The target is a DUF3052 domain-containing protein from Cytophagales.

Target sequence, possibly a single domain: MDPLLKKLNYKENTKIFIGNAPKDLDEKMKDWIDQGLVTNLPQEAGFFLFFAQTEEEIRVNYEAVHANIQNDEIFWMAYPKGTSKKYKAVINRDKGWAFLGKSGFEGVRQVAIDEDWSALRLRKLEFIKKLTRKNRMTLA

Starting minibinder: DARYYFYNYIQFARKFRKGEGRREFFEAFLELSREEQRALVALVLAAMDPKDRRDFIRWMARELAADGSSGGSRSQ

Every structure and every effect on binding described here is a computational judgment, not a measurement.

## Positions 7 and 43

What does Y7->Q + L43->I do to the starting binder? It is predicted to improve binding and becomes the incumbent, the design on which the next variant is built. Q7 gives up the tyrosine's contacts with target I18, A21 and I33 but keeps a backbone hydrogen bond to target N20. I43 retains target F17 and adds A64, while binder Y9 gains a backbone hydrogen bond to target N20. These gains may outweigh the lost ring.

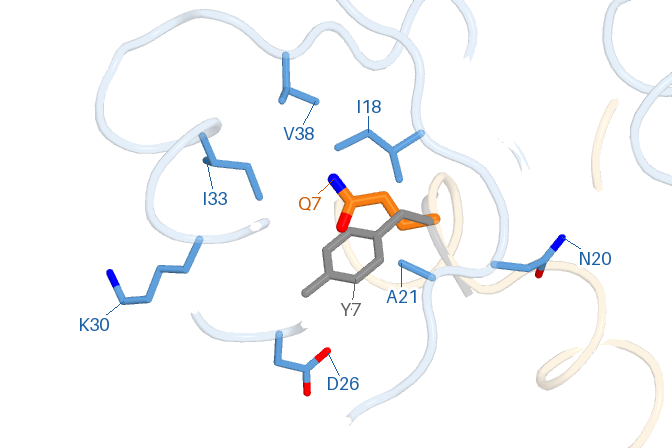
Y7->Q near target I18, N20, A21 and I33, with the old side chain gray, the new one orange and target residues blue. Each close-up shows one of several predicted models, with close polar atoms joined by dashes; the text follows the consensus of the predictions, so the two can differ.

## Positions 3 and 46

Does adding hydrophobic surface through R3->L + A46->V help? The pair is strongly disfavored by the calculation. In the incumbent, R3 touches target I33 and hydrogen-bonds to N40, and binder A46 rests on target A64. The variant cannot be placed reliably, so no new contacts explain the drop.

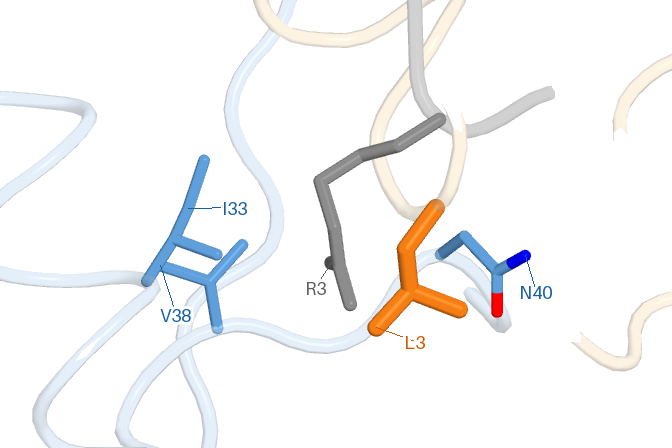
R3->L beside target I33, V38 and N40.

## Positions 6 and 9

How does the binder respond to F6->L + Y9->S? It ranks far worse, and its position on the target becomes uncertain. F6 meets only target N40, whereas Y9 nestles among target F17, G19, V60 and A64 and hydrogen-bonds to N20 and N61. Serine is probably too small to fill that site, although its effect is not isolated.

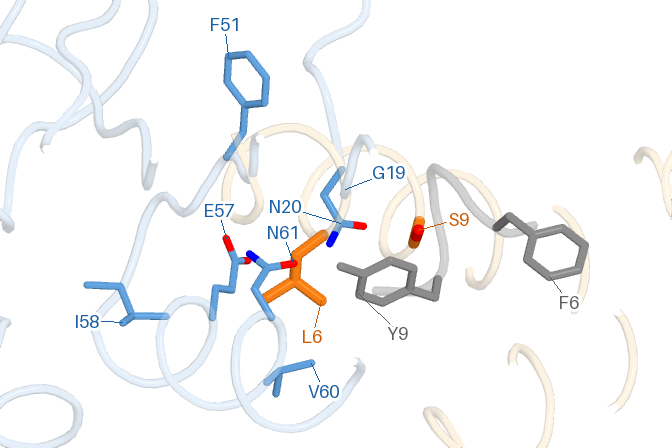
F6->L + Y9->S, overlaid on the incumbent's pose near target G19, N20, V60 and N61.

## Positions 39 and 43

What comes of A39->I + I43->M in the fourth helix? This variant is predicted to be very damaging. I39 makes firmer contact with target P42 than alanine does, but M43 loses target A64. Binder Y9 also loses packing against target F17 and N61 and its backbone bond to N20, suggesting that the reshaped helix face unseats the tyrosine.

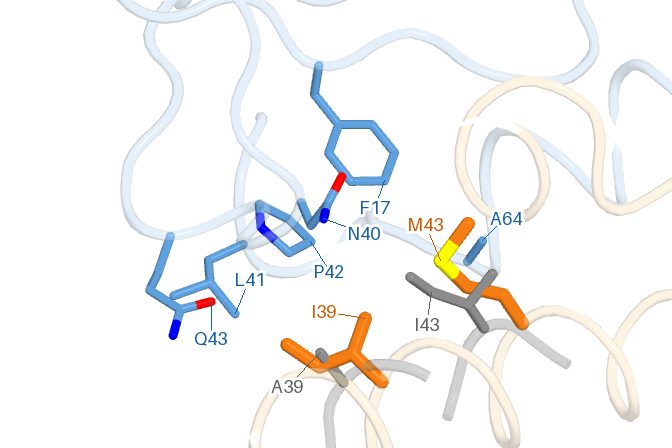
A39->I + I43->M near target F17, P42 and A64.

## Positions 6 and 35

How does F6->A + E35->R, a smaller side chain and a reversed charge, fare? It outperforms the incumbent in silico, and both mutations carry forward. R35 stays against target L41 and adds a salt bridge to E44, an acid that the original glutamate might repel. A6 still touches target N40, so that contact needs no ring. Binder I43 gains target P42, though binder E36 loses its hydrogen bond to target N40.

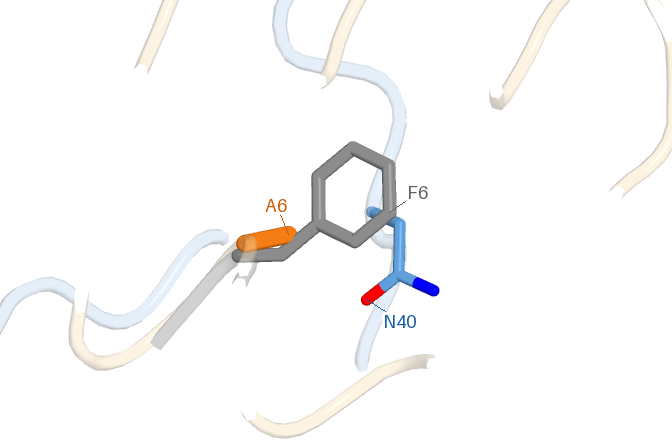
F6->A next to target N40.

## Positions 6 and 9 again

What if A6->S + Y9->F adds one hydroxyl and removes another? Binding is predicted to be greatly impaired, and no dependable pose emerges. Phenylalanine cannot supply the side-chain hydrogen bond that Y9 makes to target N61. That is a plausible cost, but S6 may contribute too.

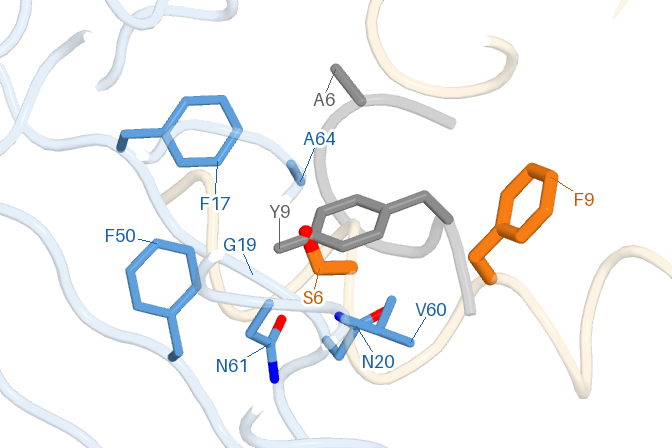
A6->S + Y9->F, superimposed on the incumbent's pose near target F17, N20 and N61.

## Positions 7 and 10

Where does Q7->L + I10->P rank? It falls far below the incumbent, with no convincing placement. Both original residues use their backbones to hydrogen-bond to target N20, and I10 also lies against target E57 and V60. Proline lacks an amide hydrogen and constrains the chain, so it may disrupt this pairing.

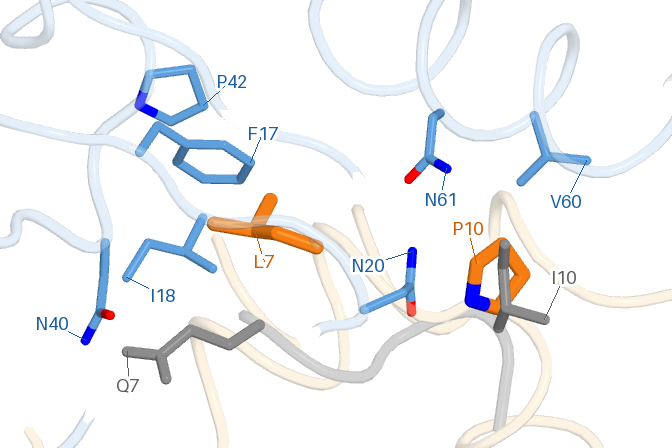
Q7->L + I10->P, laid over the incumbent's pose near target I18, N20 and V60.

## Positions 3, 42 and 46

What happens with R3->L + A42->N + A46->V? The trio is favored by the calculation and becomes the incumbent. L3 covers target I33 and V38 as well as the arginine's partner, N40. V46 extends from target A64 to V60 and E63, while N42 only grazes target A64. The added nonpolar contact seems useful, yet R3->L + A46->V ranks far worse in its earlier setting. The difference could lie in N42, in the inherited A6 and R35, or in their combination.

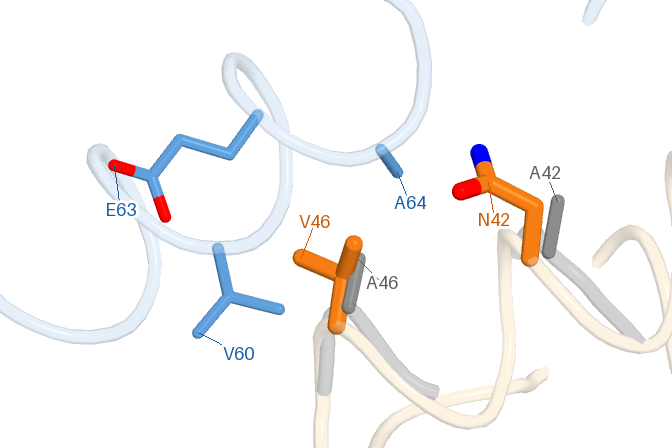
A42->N + A46->V facing target V60, E63 and A64.

## Positions 7 and 43 again

What is the effect of Q7->E + I43->Y? It underperforms badly in silico, leaving the binding mode unresolved. Tyrosine may be too bulky for the place I43 occupies against target F17 and P42. Glutamate also brings a charge near the backbone bond to target N20, and the two effects cannot be separated.

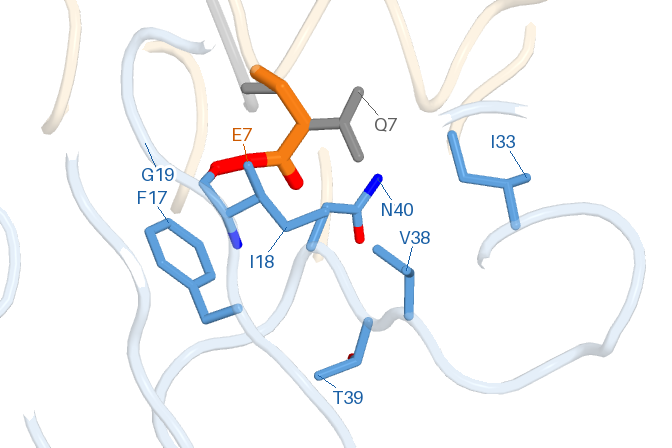
Q7->E near target F17, I18, V38 and N40.

## Positions 35 and 47

How does R35->H + A47->I compare? It ranks worse. I47 turns a marginal contact with target V60 into packing against V60 and A64, but H35 lies on target L41 without the salt bridge to E44. Binder L3 also loses target V38 and N40. The extra packing apparently fails to cover these losses.

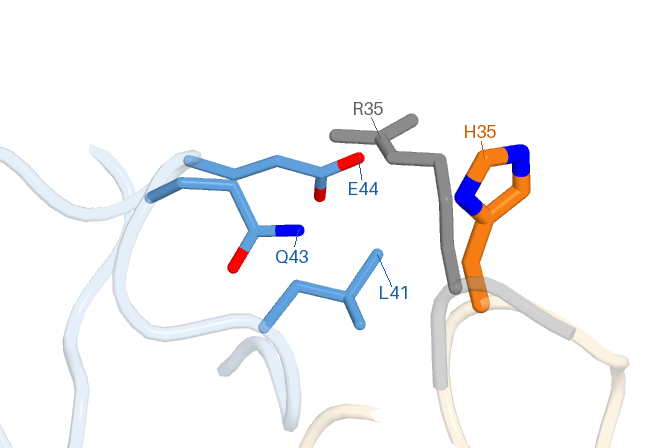
R35->H beside target L41, Q43 and E44.

## Positions 9, 35 and 42

What follows from Y9->F + R35->E + N42->K? The calculation heavily disfavors it and finds no trustworthy arrangement. F9 lacks the tyrosine's hydrogen-bonding hydroxyl, and E35 replaces the positive partner of target E44 with a like charge. Either could hurt, and the role of K42, at a position that only brushes target A64, is unknown.

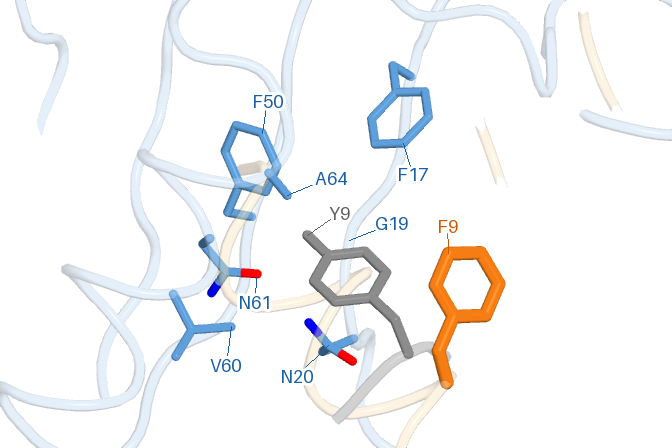
Y9->F, overlaid on the incumbent's pose among target F17, N20, V60 and N61.

## Positions 8 and 32

Do the loop mutations N8->Q + L32->N make a difference? They are predicted to be highly damaging, and the pose is no longer well defined. N8 only skims target N20 and A21, as L32 does target N40, so the contacts do not explain the result. These residues might instead support the binder's own shape.

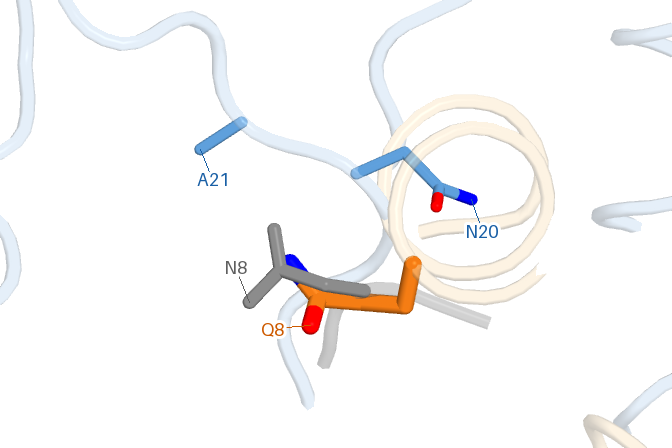
N8->Q, superimposed on the incumbent's pose beside target N20 and A21.

## Positions 35 and 36

What does removing two charges with R35->N + E36->M do? The variant ranks much worse. N35 forms no salt bridge to target E44, and M36 keeps target L41 but gives up the hydrogen bond and packing with N40. Binder Y9 also loses a hydrogen bond to target N20. This edge of the site appears to reward matched polar partners.

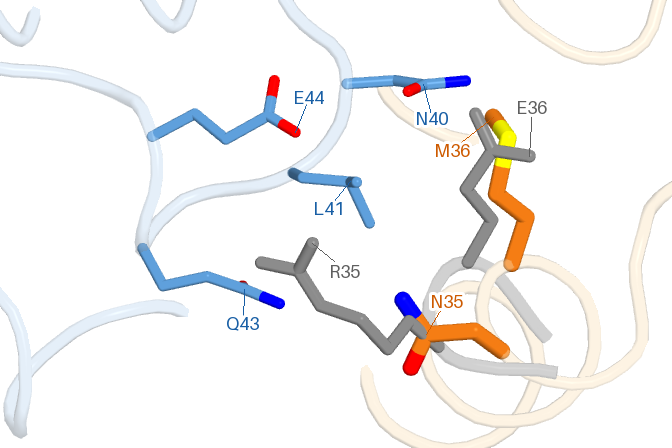
R35->N + E36->M near target N40, L41, Q43 and E44.

## Positions 8, 10 and 43

How is N8->L + I10->M + I43->L received? It is predicted to impair binding severely, with no reliable complex to inspect. I10 fits against target N20, E57 and V60, and I43 against target F17 and P42. Their replacements remain hydrophobic, so shape may matter, but the starting design binds in the model with L43, and the loop mutation could also be responsible.

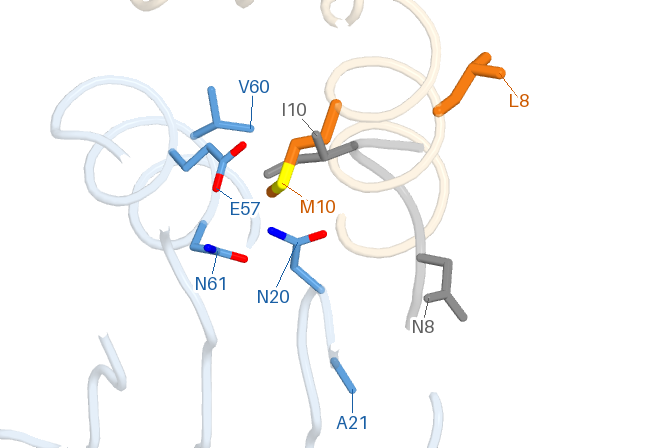
N8->L + I10->M near target N20, A21, E57 and V60.

## Positions 11 and 47

What does Q11->T + A47->F bring? It underperforms in silico by a wide margin. T11 drops a faint contact with target N20. F47 reaches target V60 and N61, but binder Y9 loses its packing against those same residues and target A64. The new ring seems to compete for surface that the tyrosine already uses.

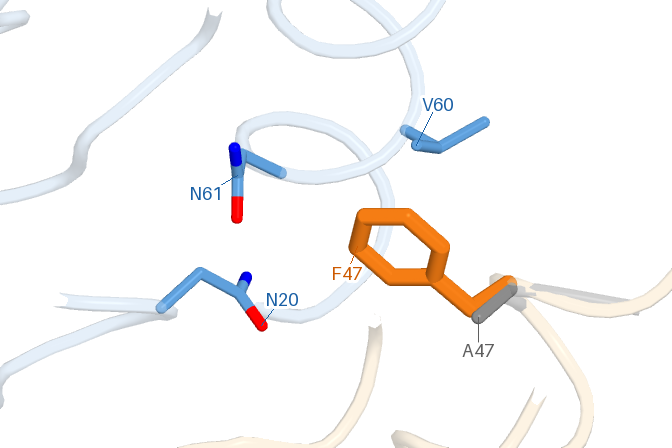
A47->F near target N20, V60 and N61.

## Positions 6 and 10

Which way does A6->L + I10->V move the prediction? The pair is sharply disfavored. L6 finds no partner beyond target N40, while the shorter V10 keeps target N20 but no longer reaches E57 or V60. Binder positions 9 and 10 both lose hydrogen bonds to target N20, so isoleucine's extra carbon may help seat this segment.

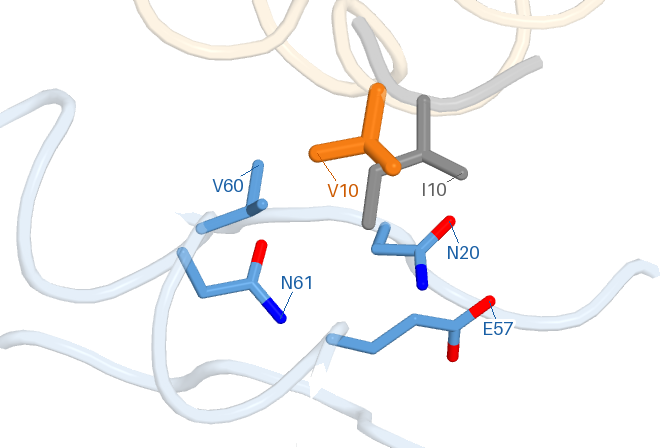
I10->V beside target N20, E57, V60 and N61.

## Another pairing at positions 6 and 9

What about A6->N + Y9->F? It ranks worse than the incumbent. N6 adds target F17 to its contact with N40. F9 keeps much of the tyrosine's packing and the backbone bond to target N20, but loses target F17 and the side-chain hydrogen bonds to N20 and N61. This again suggests a role for the hydroxyl, although Y9->F never appears alone.

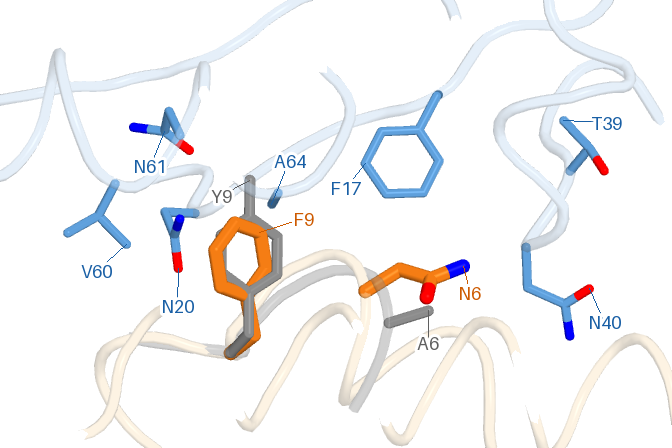
A6->N + Y9->F among target F17, N20, N40 and N61.

## Positions 3 and 7

How does L3->R + Q7->F perform? It is predicted to weaken binding greatly. R3 hardly reaches target I33, where leucine covers I33, V38 and N40. F7 makes only glancing contacts and loses the backbone bond to target N20. Binder Y9 also sheds packing against target V60 and N61, suggesting a disturbance that spreads beyond the first helix.

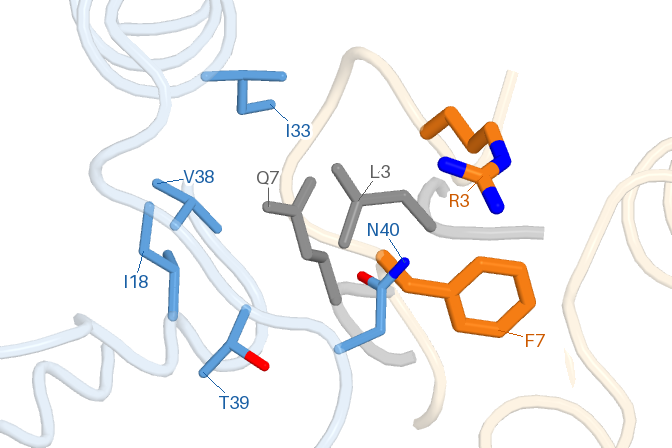
L3->R + Q7->F near target I18, I33, V38 and N40.

## What this target wants

The best design carries R3->L + F6->A + Y7->Q + E35->R + A42->N + L43->I + A46->V. It ranks far better than the start and has a confidently predicted interface.

Final sequence: DALYYAQNYIQFARKFRKGEGRREFFEAFLELSRREQRALVNIVLVAMDPKDRRDFIRWMARELAADGSSGGSRSQ

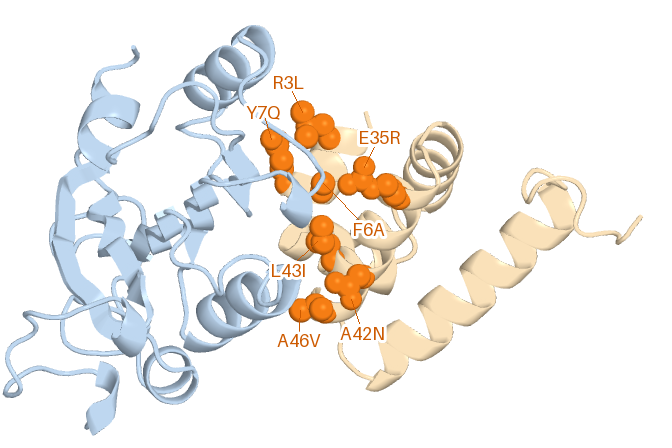
The final complex, with the target pale blue, the binder pale orange and side chains that differ from the start as orange spheres.

The predictions favor an interface centered on binder Y9, whose ring sits among target F17, G19, V60 and A64 and which hydrogen-bonds to target N20 and N61. The backbones of binder Q7, Y9 and I10 all engage target N20. Isoleucine at position 10 also reaches target E57 and V60.

Around this center, they favor moderate aliphatic side chains: L3 on target I33 and V38, I43 on target F17 and P42, and V46 on target V60, E63 and A64. Alanine suffices at position 6. The polar edges call for complementary partners, with R14 facing target E57, R35 facing target E44 and E36 bonding to target N40.

Because the mutations come in groups, these individual preferences remain inferences. The calculation disfavors variants that replace binder Y9 or I10, remove the arginine at 35, alter loop residue N8, or add bulk at 39, 43 or 47. New contacts are predicted to be a poor trade when they loosen the hold of Y9.